The target was a heavy metal-binding domain-containing protein from Pasteurellaceae: MSVKVITGTPVNIKDIDILDVCTTTYTTQINKKSLMQSIFGNKGDLSFADGINELKSLTESLGGNIIFDIKVSTATASFNNGTYLYTTLIASVGKE

The starting binder was a nanobody, numbered sequentially along its chain: EVQLVESGGGLVQPGGSLRLSCTASGMLFGSGDVGWYRQAPGNQRELAATINPPGITDYADSVKGRFTISRDKNTVYLQMNSLKPEDTAVYYCHLRLQFVRNPSKDYWGQGTQVTVSS

Folding the sequences together gives this model.
Amino acid sequence: MSVKVITGTPVNIKDIDILDVCTTTYTTQINKKSLMQSIFGNKGDLSFADGINELKSLTESLGGNIIFDIKVSTATASFNNGTYLYTTLIASVGKE
Amino acid sequence: EVQLVESGGGLVQPGGSLRLSCTASGMLFGSGDVGWYRQAPGNQRELAATINPPGITDYADSVKGRFTISRDKNTVYLQMNSLKPEDTAVYYCHLRLQFVRNPSKDYWGQGTQVTVSS
């Protein structure tokens, strides 16, 4: 089952049964010194495409087939062990 | 429907290590709270470790410092070090999805046996 993805407002919004607002959050370690550590521990950083796939899975779990009005929010935080980028995708999910 | 599959259990000597894996049938681990629970014979299922969507982890006191939960795309891991006979249990992967307009959904794996034999 394919899930349609639209970044803005669909032209047929009036015909869509809006099911929920869904989010997914992922982190990426950003560290200039971590180049040496990429051998040691850098595994599986998530991308925008992975975030979209998570939203698709959430949409399917609710019986929906369309994602729209996507927002992206990012923030960085620095800790003793590195700098991290947090990315949150927020979207409406529905059924066409 | 969402399915969780655990692997990595087995028989190990005290002081040994095991790494459990949990794979979801869809990309969901950045969207909900993931936990490892365990159940020894005759006991209730208890929480051992959790990781939430931002990546914040928490541990039961009985495993803190010995177990590490981590996440890589569609797989959640439990690294278990310095294993003790008391860690013998069936370990279950759990995913809780929370929604704004819909009831929460809970998913459980079938479990994987960990046996620490002296």
């Amino acid at each position: 089952m394919s899930v349609k993805v639209i970044t803005g407002t669909p032209v047929n919004i009036k015909d869509i049964d809006i099911l929920d607002v869904c989010t997914t959050t992922y982190t990426t370690q950003i560290n200039k010194k971590s180049l040496m550590q990429s051998i040691f521990g850098n595994k599986g950083d998530l991308s925008f495409a992975d975030g979209i796939n998570e939203l698709k899975s959430l949409t399917e779990s609710l019986g929906g087939n369309i994602i729209f009005d996507i927002k992206v929010s990012t923030a960085t935080a620095s800790f003793n062990n590195g700098t991290y980028l947090y990315t949150t995708l927020i979207a409406s999910v529905g059924k066409e | 429907e969402v399915q969780l599959v655990e692997s990595g259990g087995g028989l190990v000597q005290p002081g040994g290590s095991l790494r459990l894996s949990c794979t979801a049938s869809g990309m969901l681990f950045g969207s909900g709270d993931v936990g490892w629970y365990r159940q020894a014979p005759g006991n209730q299922r208890e929480l051992a470790a959790t990781i939430n969507p931002p990546g914040i982890t928490d541990y039961a006191d009985s495993v803190k410092g010995r177990f590490t939960i981590s996440r890589d795309k569609n797989t959640v891991y439990l690294q278990m070090n310095s294993l003790k006979p008391e860690d013998t249990a069936v370990y279950y992967c759990h995913l809780r999805l929370q929604f704004v307009r819909n009831p929460s959904k809970d998913y459980w794996g079938q479990g994987t046996q960990v046996t620490v034999s002296s």

All structures and binding effects described here came from computation rather than measurement.

Relative to the starting design, Ser31→Tyr/Phe99→Ala/Arg101→Met greatly weakened the predicted association. In the binder's CDR1, Ser31 had hydrogen-bonded to target Thr24 and Glu54. In CDR3, Phe99 had rested against target Asp20, Cys22, Leu58 and Leu62, while Arg101 bonded to the backbone of target Ile18. The mutant could not be placed reliably, so crowding by tyrosine, loss of the phenyl ring and loss of the arginine bond all remained possible causes.

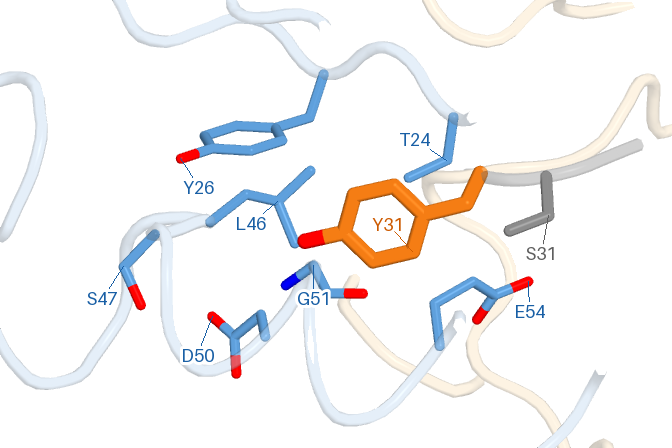
Ser31→Tyr is shown with the old side chain gray, the new one orange and target residues, including Thr24 and Glu54, blue. Only one of the repeated predictions is pictured each time, with dashes for its possible hydrogen bonds; the text goes by what most predictions agree on, which may be fewer bonds.

The Phe99→Thr/Tyr107→Trp mutant was predicted to bind far worse than the starting design. Binder Tyr107 had only grazed target Ser61, whereas Phe99 had bridged a target strand and helix. No dependable complex emerged. Threonine was probably too small and polar to cover that largely hydrophobic patch, although the tryptophan may also have interfered.

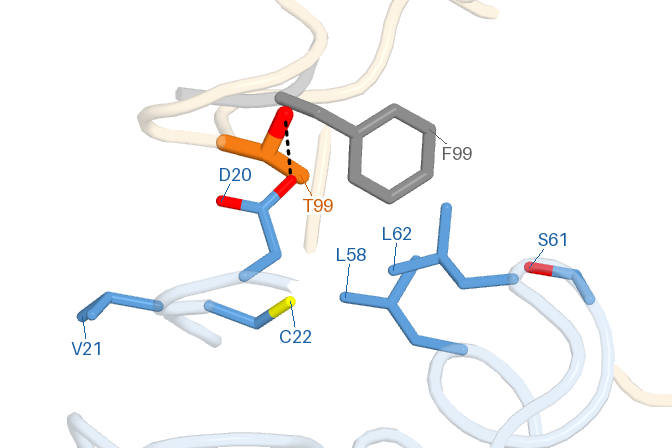
Phe99→Thr is shown with target Asp20, Cys22, Leu58 and Leu62.

Modelling Leu28→Gly/Lys105→Glu suggested much poorer binding. Binder Leu28 had lain against Ser57 and Leu58 of the target helix, and Lys105 had hydrogen-bonded to the backbone of target Ser61. The mutant's position was uncertain, but glycine has no side chain to bury and glutamate cannot donate that bond, so both holds on the helix may have gone.

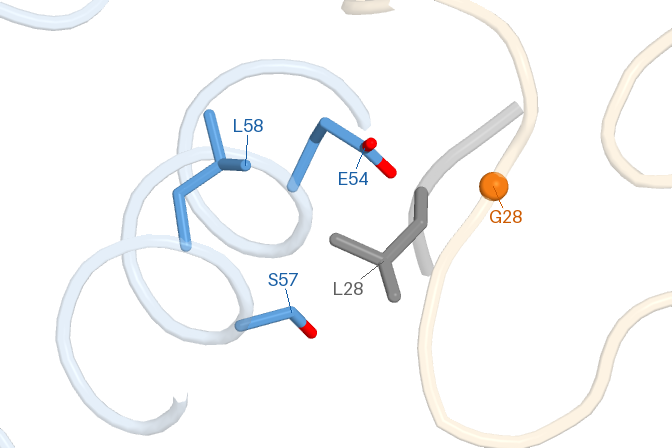
Leu28→Gly is shown beside target Glu54, Ser57 and Leu58.

With Ser31→Arg/Arg101→Ile in place, predicted binding was far weaker than for the starting design. Again there was no trustworthy arrangement to inspect. Arginine might seem a good partner for target Glu54, but the site occupied by the small serine may have had no room for it. Isoleucine also could not reproduce the side-chain bond from binder Arg101 to target Ile18.

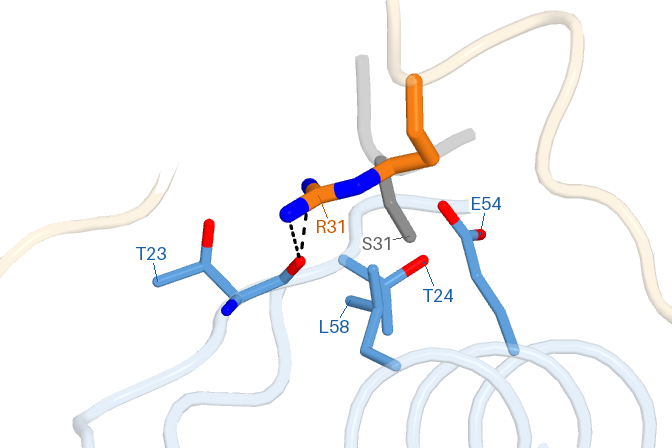
Ser31→Arg is shown with target Thr23, Thr24, Glu54 and Leu58.

The modelled interface after Phe99→Asp/Tyr107→Leu was plausibly far less stable. The binder found no well-defined position. Aspartate would have put a negative charge beside target Asp20 and the leucines that the phenyl ring had covered, a likely penalty, though not separable from the change at binder position 107.

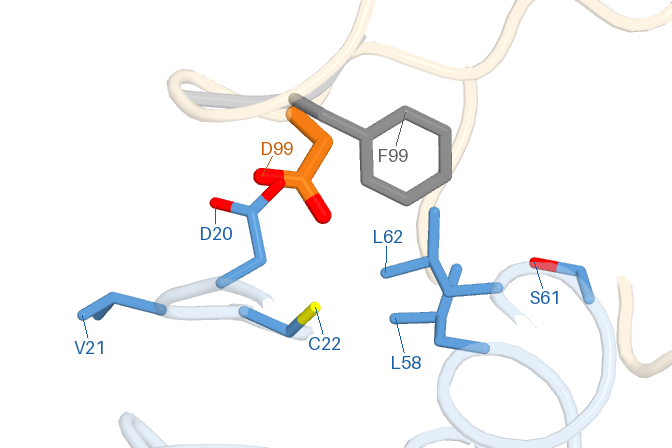
Phe99→Asp, laid onto the earlier design's pose, is shown with target Asp20, Cys22, Leu58 and Leu62.

In the Pro54→Ile mutant, predicted recognition of the target was about equal to that of the starting design. This CDR2 proline had only skimmed target Thr25, Thr27 and Tyr86, and isoleucine made fuller contact with Thr25 and Tyr86. Meanwhile, backbone bonds from binder Gly30 to target Thr25 and from binder Ser31 to target Glu54 disappeared, perhaps cancelling the gain. The substitution was not kept.

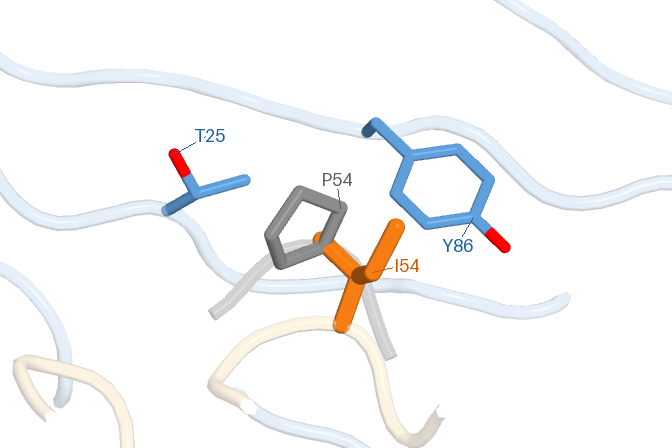
Pro54→Ile is shown beside target Thr25 and Tyr86.

Relative to the starting design, Asn102→Arg/Lys105→Arg weakened the computed association. Binder Asn102 had hydrogen-bonded to target Asp20 and the Leu19 backbone while touching Leu62, and arginine preserved only the link to Leu19. Binder Arg105 still reached the backbone of target Ser61, but Phe99 lost target Leu58. The contacts pointed toward position 102, without proving it responsible.

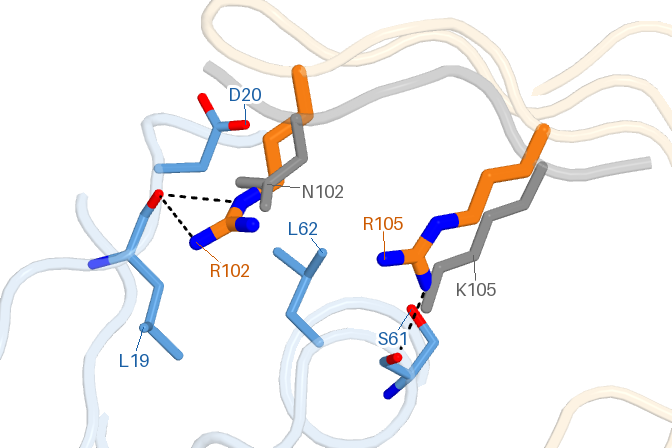
Asn102→Arg/Lys105→Arg is shown with target Leu19, Asp20, Ser61 and Leu62.

The Leu28→Phe mutant was predicted to bind better than the starting design and became the best design so far. The binder shifted, and where leucine had touched target Ser57 and Leu58, phenylalanine settled among Tyr26, Leu46, Asp50, Gly51 and Glu54, with its backbone bonded to Glu54. Binder Ser31 also gained a bond to the backbone of target Thr23. Filling this partly hydrophobic site apparently outweighed the loss of backbone bonds from binder Met27 and Gly30 to target Ser57 and Thr24, respectively.

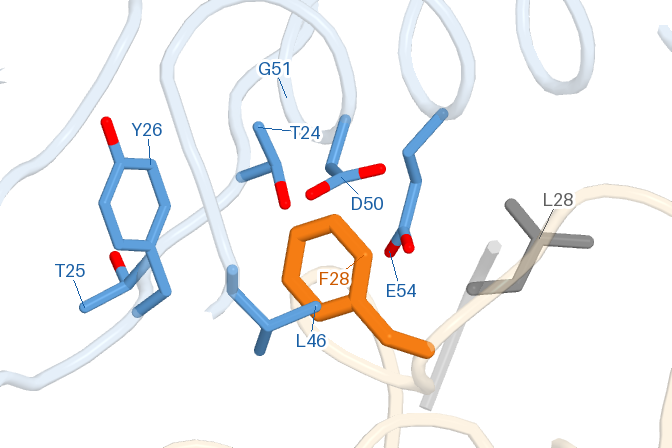
Leu28→Phe is shown with target Tyr26, Leu46, Asp50 and Glu54, with the old binder laid onto the new pose.

Modelling Leu97→Tyr/Val100→Thr/Asn102→Leu on the Phe28 design suggested much poorer binding. Binder Tyr97 still met target Leu58, and Thr100 retained the backbone bond to target Asp20. Leucine at 102 lay against target Asp20 and Leu62 but could not make asparagine's side-chain bonds to Leu19 and Asp20. Covering those polar groups without satisfying them was plausibly costly, although the other substitutions could have contributed.

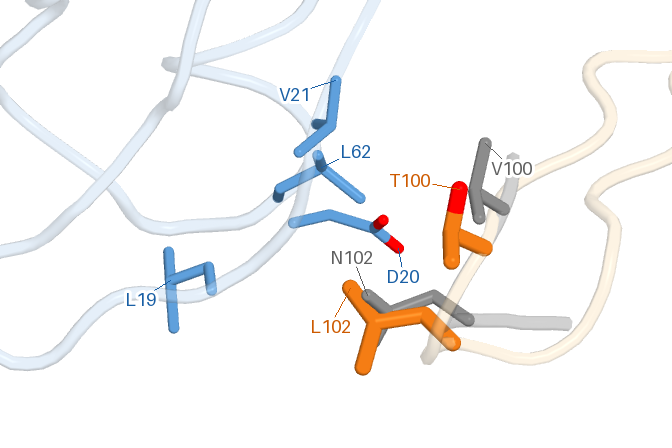
Val100→Thr/Asn102→Leu is shown with target Leu19, Asp20, Val21 and Leu62.

With Phe28→Ile/Leu97→Val in place, expected binding was about the same as for the Phe28 design, which was retained. Binder Ile28 stayed beside target Tyr26, Asp50 and Glu54 but fell short of Leu46 and Gly51. Val97 still touched target Leu58, and the binder's Lys73 regained a salt bridge to target Asp50. Smaller hydrophobic side chains seemed adequate at both positions.

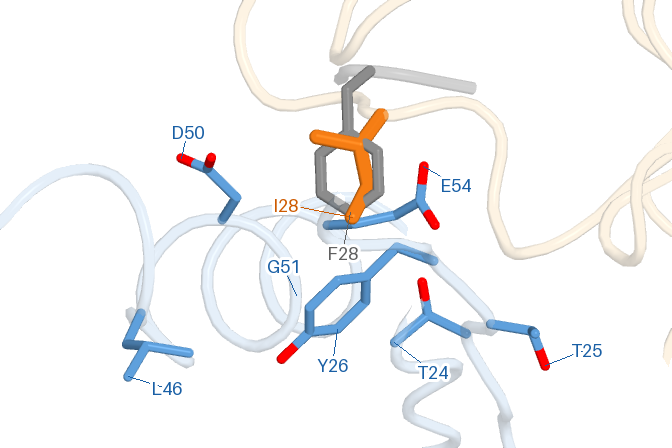
Phe28→Ile is shown with target Tyr26, Leu46, Asp50 and Glu54.

The modelled interface after Phe28→Ile/Asp58→Asn was plausibly as stable as before, and the mutant was not carried forward. This time binder Ile28 lay against target Ser57 and Leu58, as the original leucine had, suggesting that CDR1 could sit in alternative ways. Binder position 58 made no persistent target contact as either aspartate or asparagine.

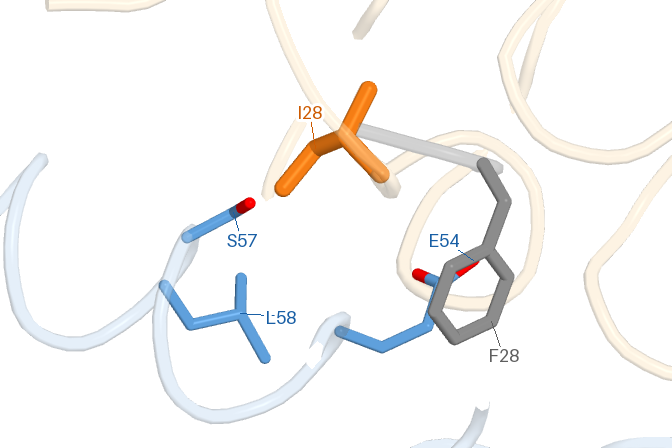
Phe28→Ile is shown with target Glu54, Ser57 and Leu58, with the old binder laid onto the new pose.

In the Phe28→Pro/Ser31→Asn mutant, predicted recognition was far poorer than in the best design so far. Proline left the site by target Tyr26 and Leu46 and only brushed Glu54 and Ser57. Binder Asn31 kept the bond to target Thr23, but neither substituted residue bonded to Glu54, and binder Gly30 lost its backbone pairing with target Thr25. Proline lacks an amide hydrogen and asparagine is longer than serine, so either could have disturbed this network.

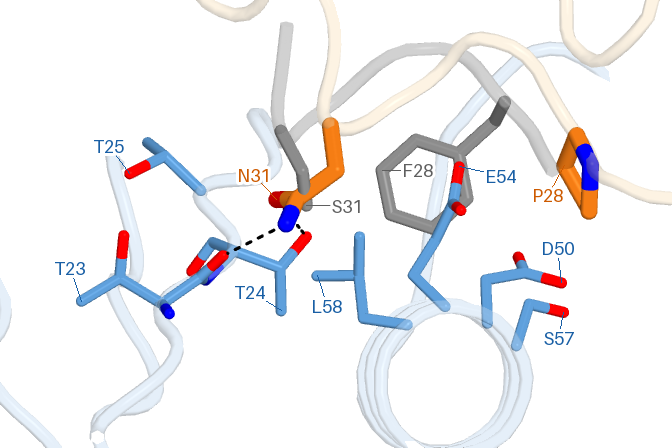
Phe28→Pro/Ser31→Asn is shown with target Thr23, Thr25, Glu54 and Ser57.

Relative to the best design so far, Phe99→Ser/Asn102→Arg weakened the predicted association. Serine hydrogen-bonded to target Asp20 but gave up the ring's contacts with Cys22 and Leu62. Arginine kept target Leu19 and Leu62 while again losing Asp20. The new polar contact apparently did not repay the combined losses.

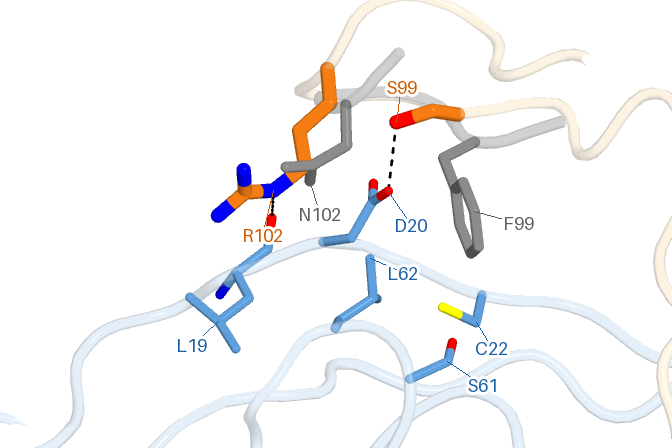
Phe99→Ser/Asn102→Arg is shown with target Leu19, Asp20, Cys22 and Leu62.

The Met27→Ser/Gly30→Gln/Lys105→Ser mutant was predicted to bind worse than the best design so far. Binder Ser27 remained against target Glu54, and Gln30 kept glycine's backbone bonds while reaching target Leu46. Binder Phe28, however, moved from target Tyr26, Leu46 and Asp50 to Ser57 and Leu58, possibly displaced by the glutamine. Ser105 no longer held target Ser61, offering another explanation.

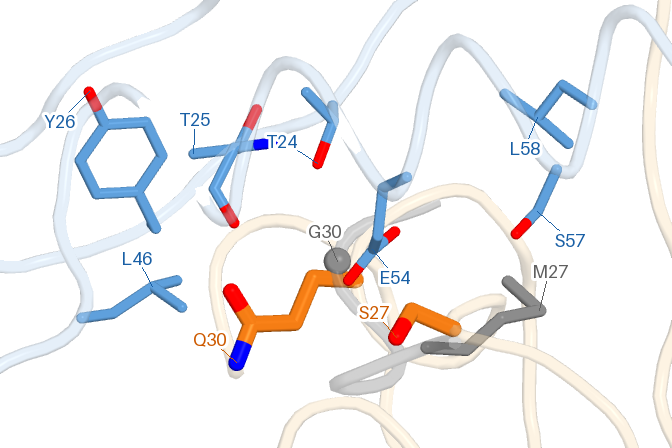
Met27→Ser/Gly30→Gln is shown with target Thr25, Leu46, Glu54 and Ser57.

Modelling Leu97→Val alone suggested essentially unchanged binding, and the Phe28 design stayed. The shorter valine made only glancing contact with target Leu58, and nothing else changed at the interface. The extra reach of leucine therefore seemed to contribute little.

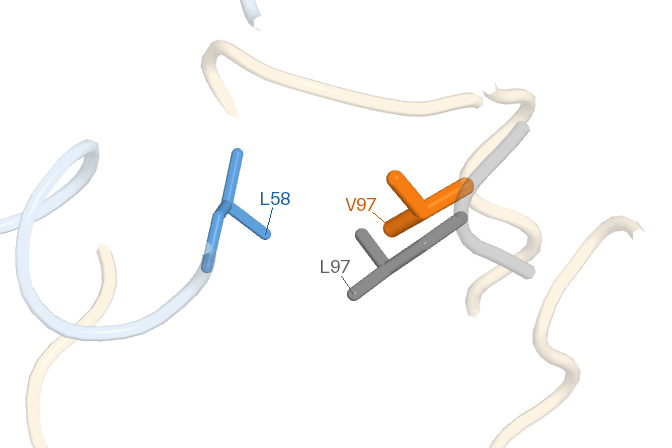
Leu97→Val is shown beside target Leu58.

With Phe28→Ile/Leu97→Val/Lys105→Ile in place, predicted binding was stronger than for the Phe28 design, and all three substitutions were carried forward. Binder Ile28 occupied the site formed by target Tyr26, Leu46, Asp50 and Glu54, and Val97 met target Leu58. Ile105 exchanged lysine's hydrogen bond for packing against target Ser61. Binder Tyr107 now bonded to that serine, and binder Gly26 paired with the backbone of target Glu54. Because Phe28→Ile/Leu97→Val had been neutral, the gain could be traced to Lys105→Ile in this background, perhaps because a compact nonpolar side chain seated CDR3 better on the helix.

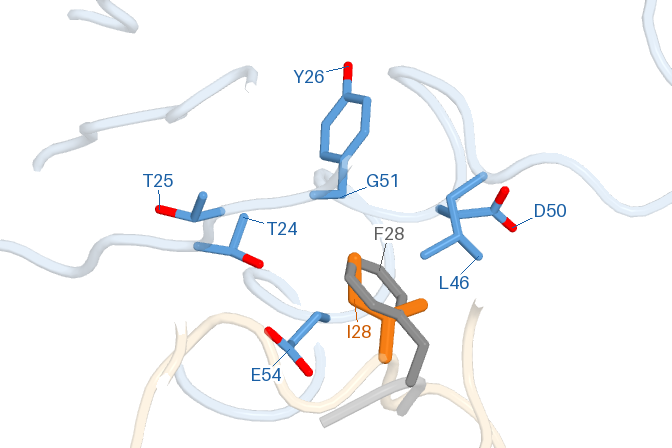
Phe28→Ile is shown among target Tyr26, Leu46, Asp50 and Glu54.

The modelled interface after Pro54→Ile/Arg96→His was plausibly more stable than in the best design so far, and both substitutions were kept. Binder Ile54 just grazed target Tyr86, where proline had made no lasting contact, and neither arginine nor histidine at 96 engaged the target steadily. The contacts did not explain the gain. Pro54→Ile had been neutral in a different background, so neither substitution could take the credit alone.

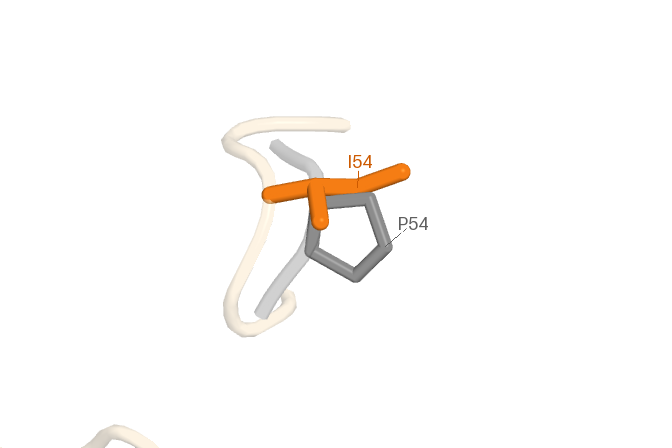
Pro54→Ile is shown with no target residue close enough to be drawn.

That mutant was the best overall. It carried Leu28→Ile/Pro54→Ile/Arg96→His/Leu97→Val/Lys105→Ile and was predicted to bind far better than the starting design, with a confidently modelled interface. Its sequence was: EVQLVESGGGLVQPGGSLRLSCTASGMIFGSGDVGWYRQAPGNQRELAATINPIGITDYADSVKGRFTISRDKNTVYLQMNSLKPEDTAVYYCHLHVQFVRNPSIDYWGQGTQVTVSS

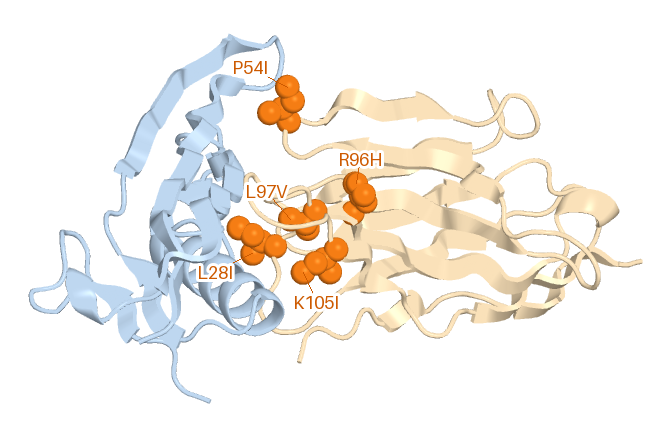
The final complex is shown with the target pale blue, the binder pale orange and the side chains that differ from the start as orange spheres.

Taken together, the predictions favored a binder that held both the target's strands, from Ile18 to Tyr26, and the neighboring helix. In CDR1, that meant phenylalanine or isoleucine at 28, able to reach target Tyr26 and Leu46, with small residues at 30 and 31 supporting hydrogen bonds to target Thr23, Thr25 and Glu54. In CDR3, it meant Phe99 over target Cys22 and Leu62, backbone bonds from positions 100 to 102 to target Asp20, and the side chains of Arg101 and Asn102 bonding along the same strand. Isoleucine was preferred at binder position 105, against target Ser61 and alongside binder Tyr107, while leucine or valine served at 97. The predictions disfavored mutants with larger residues at 31, small or polar residues at 99, replacements for Asn102, or glycine or proline at 28, although each of these was seen only alongside other substitutions.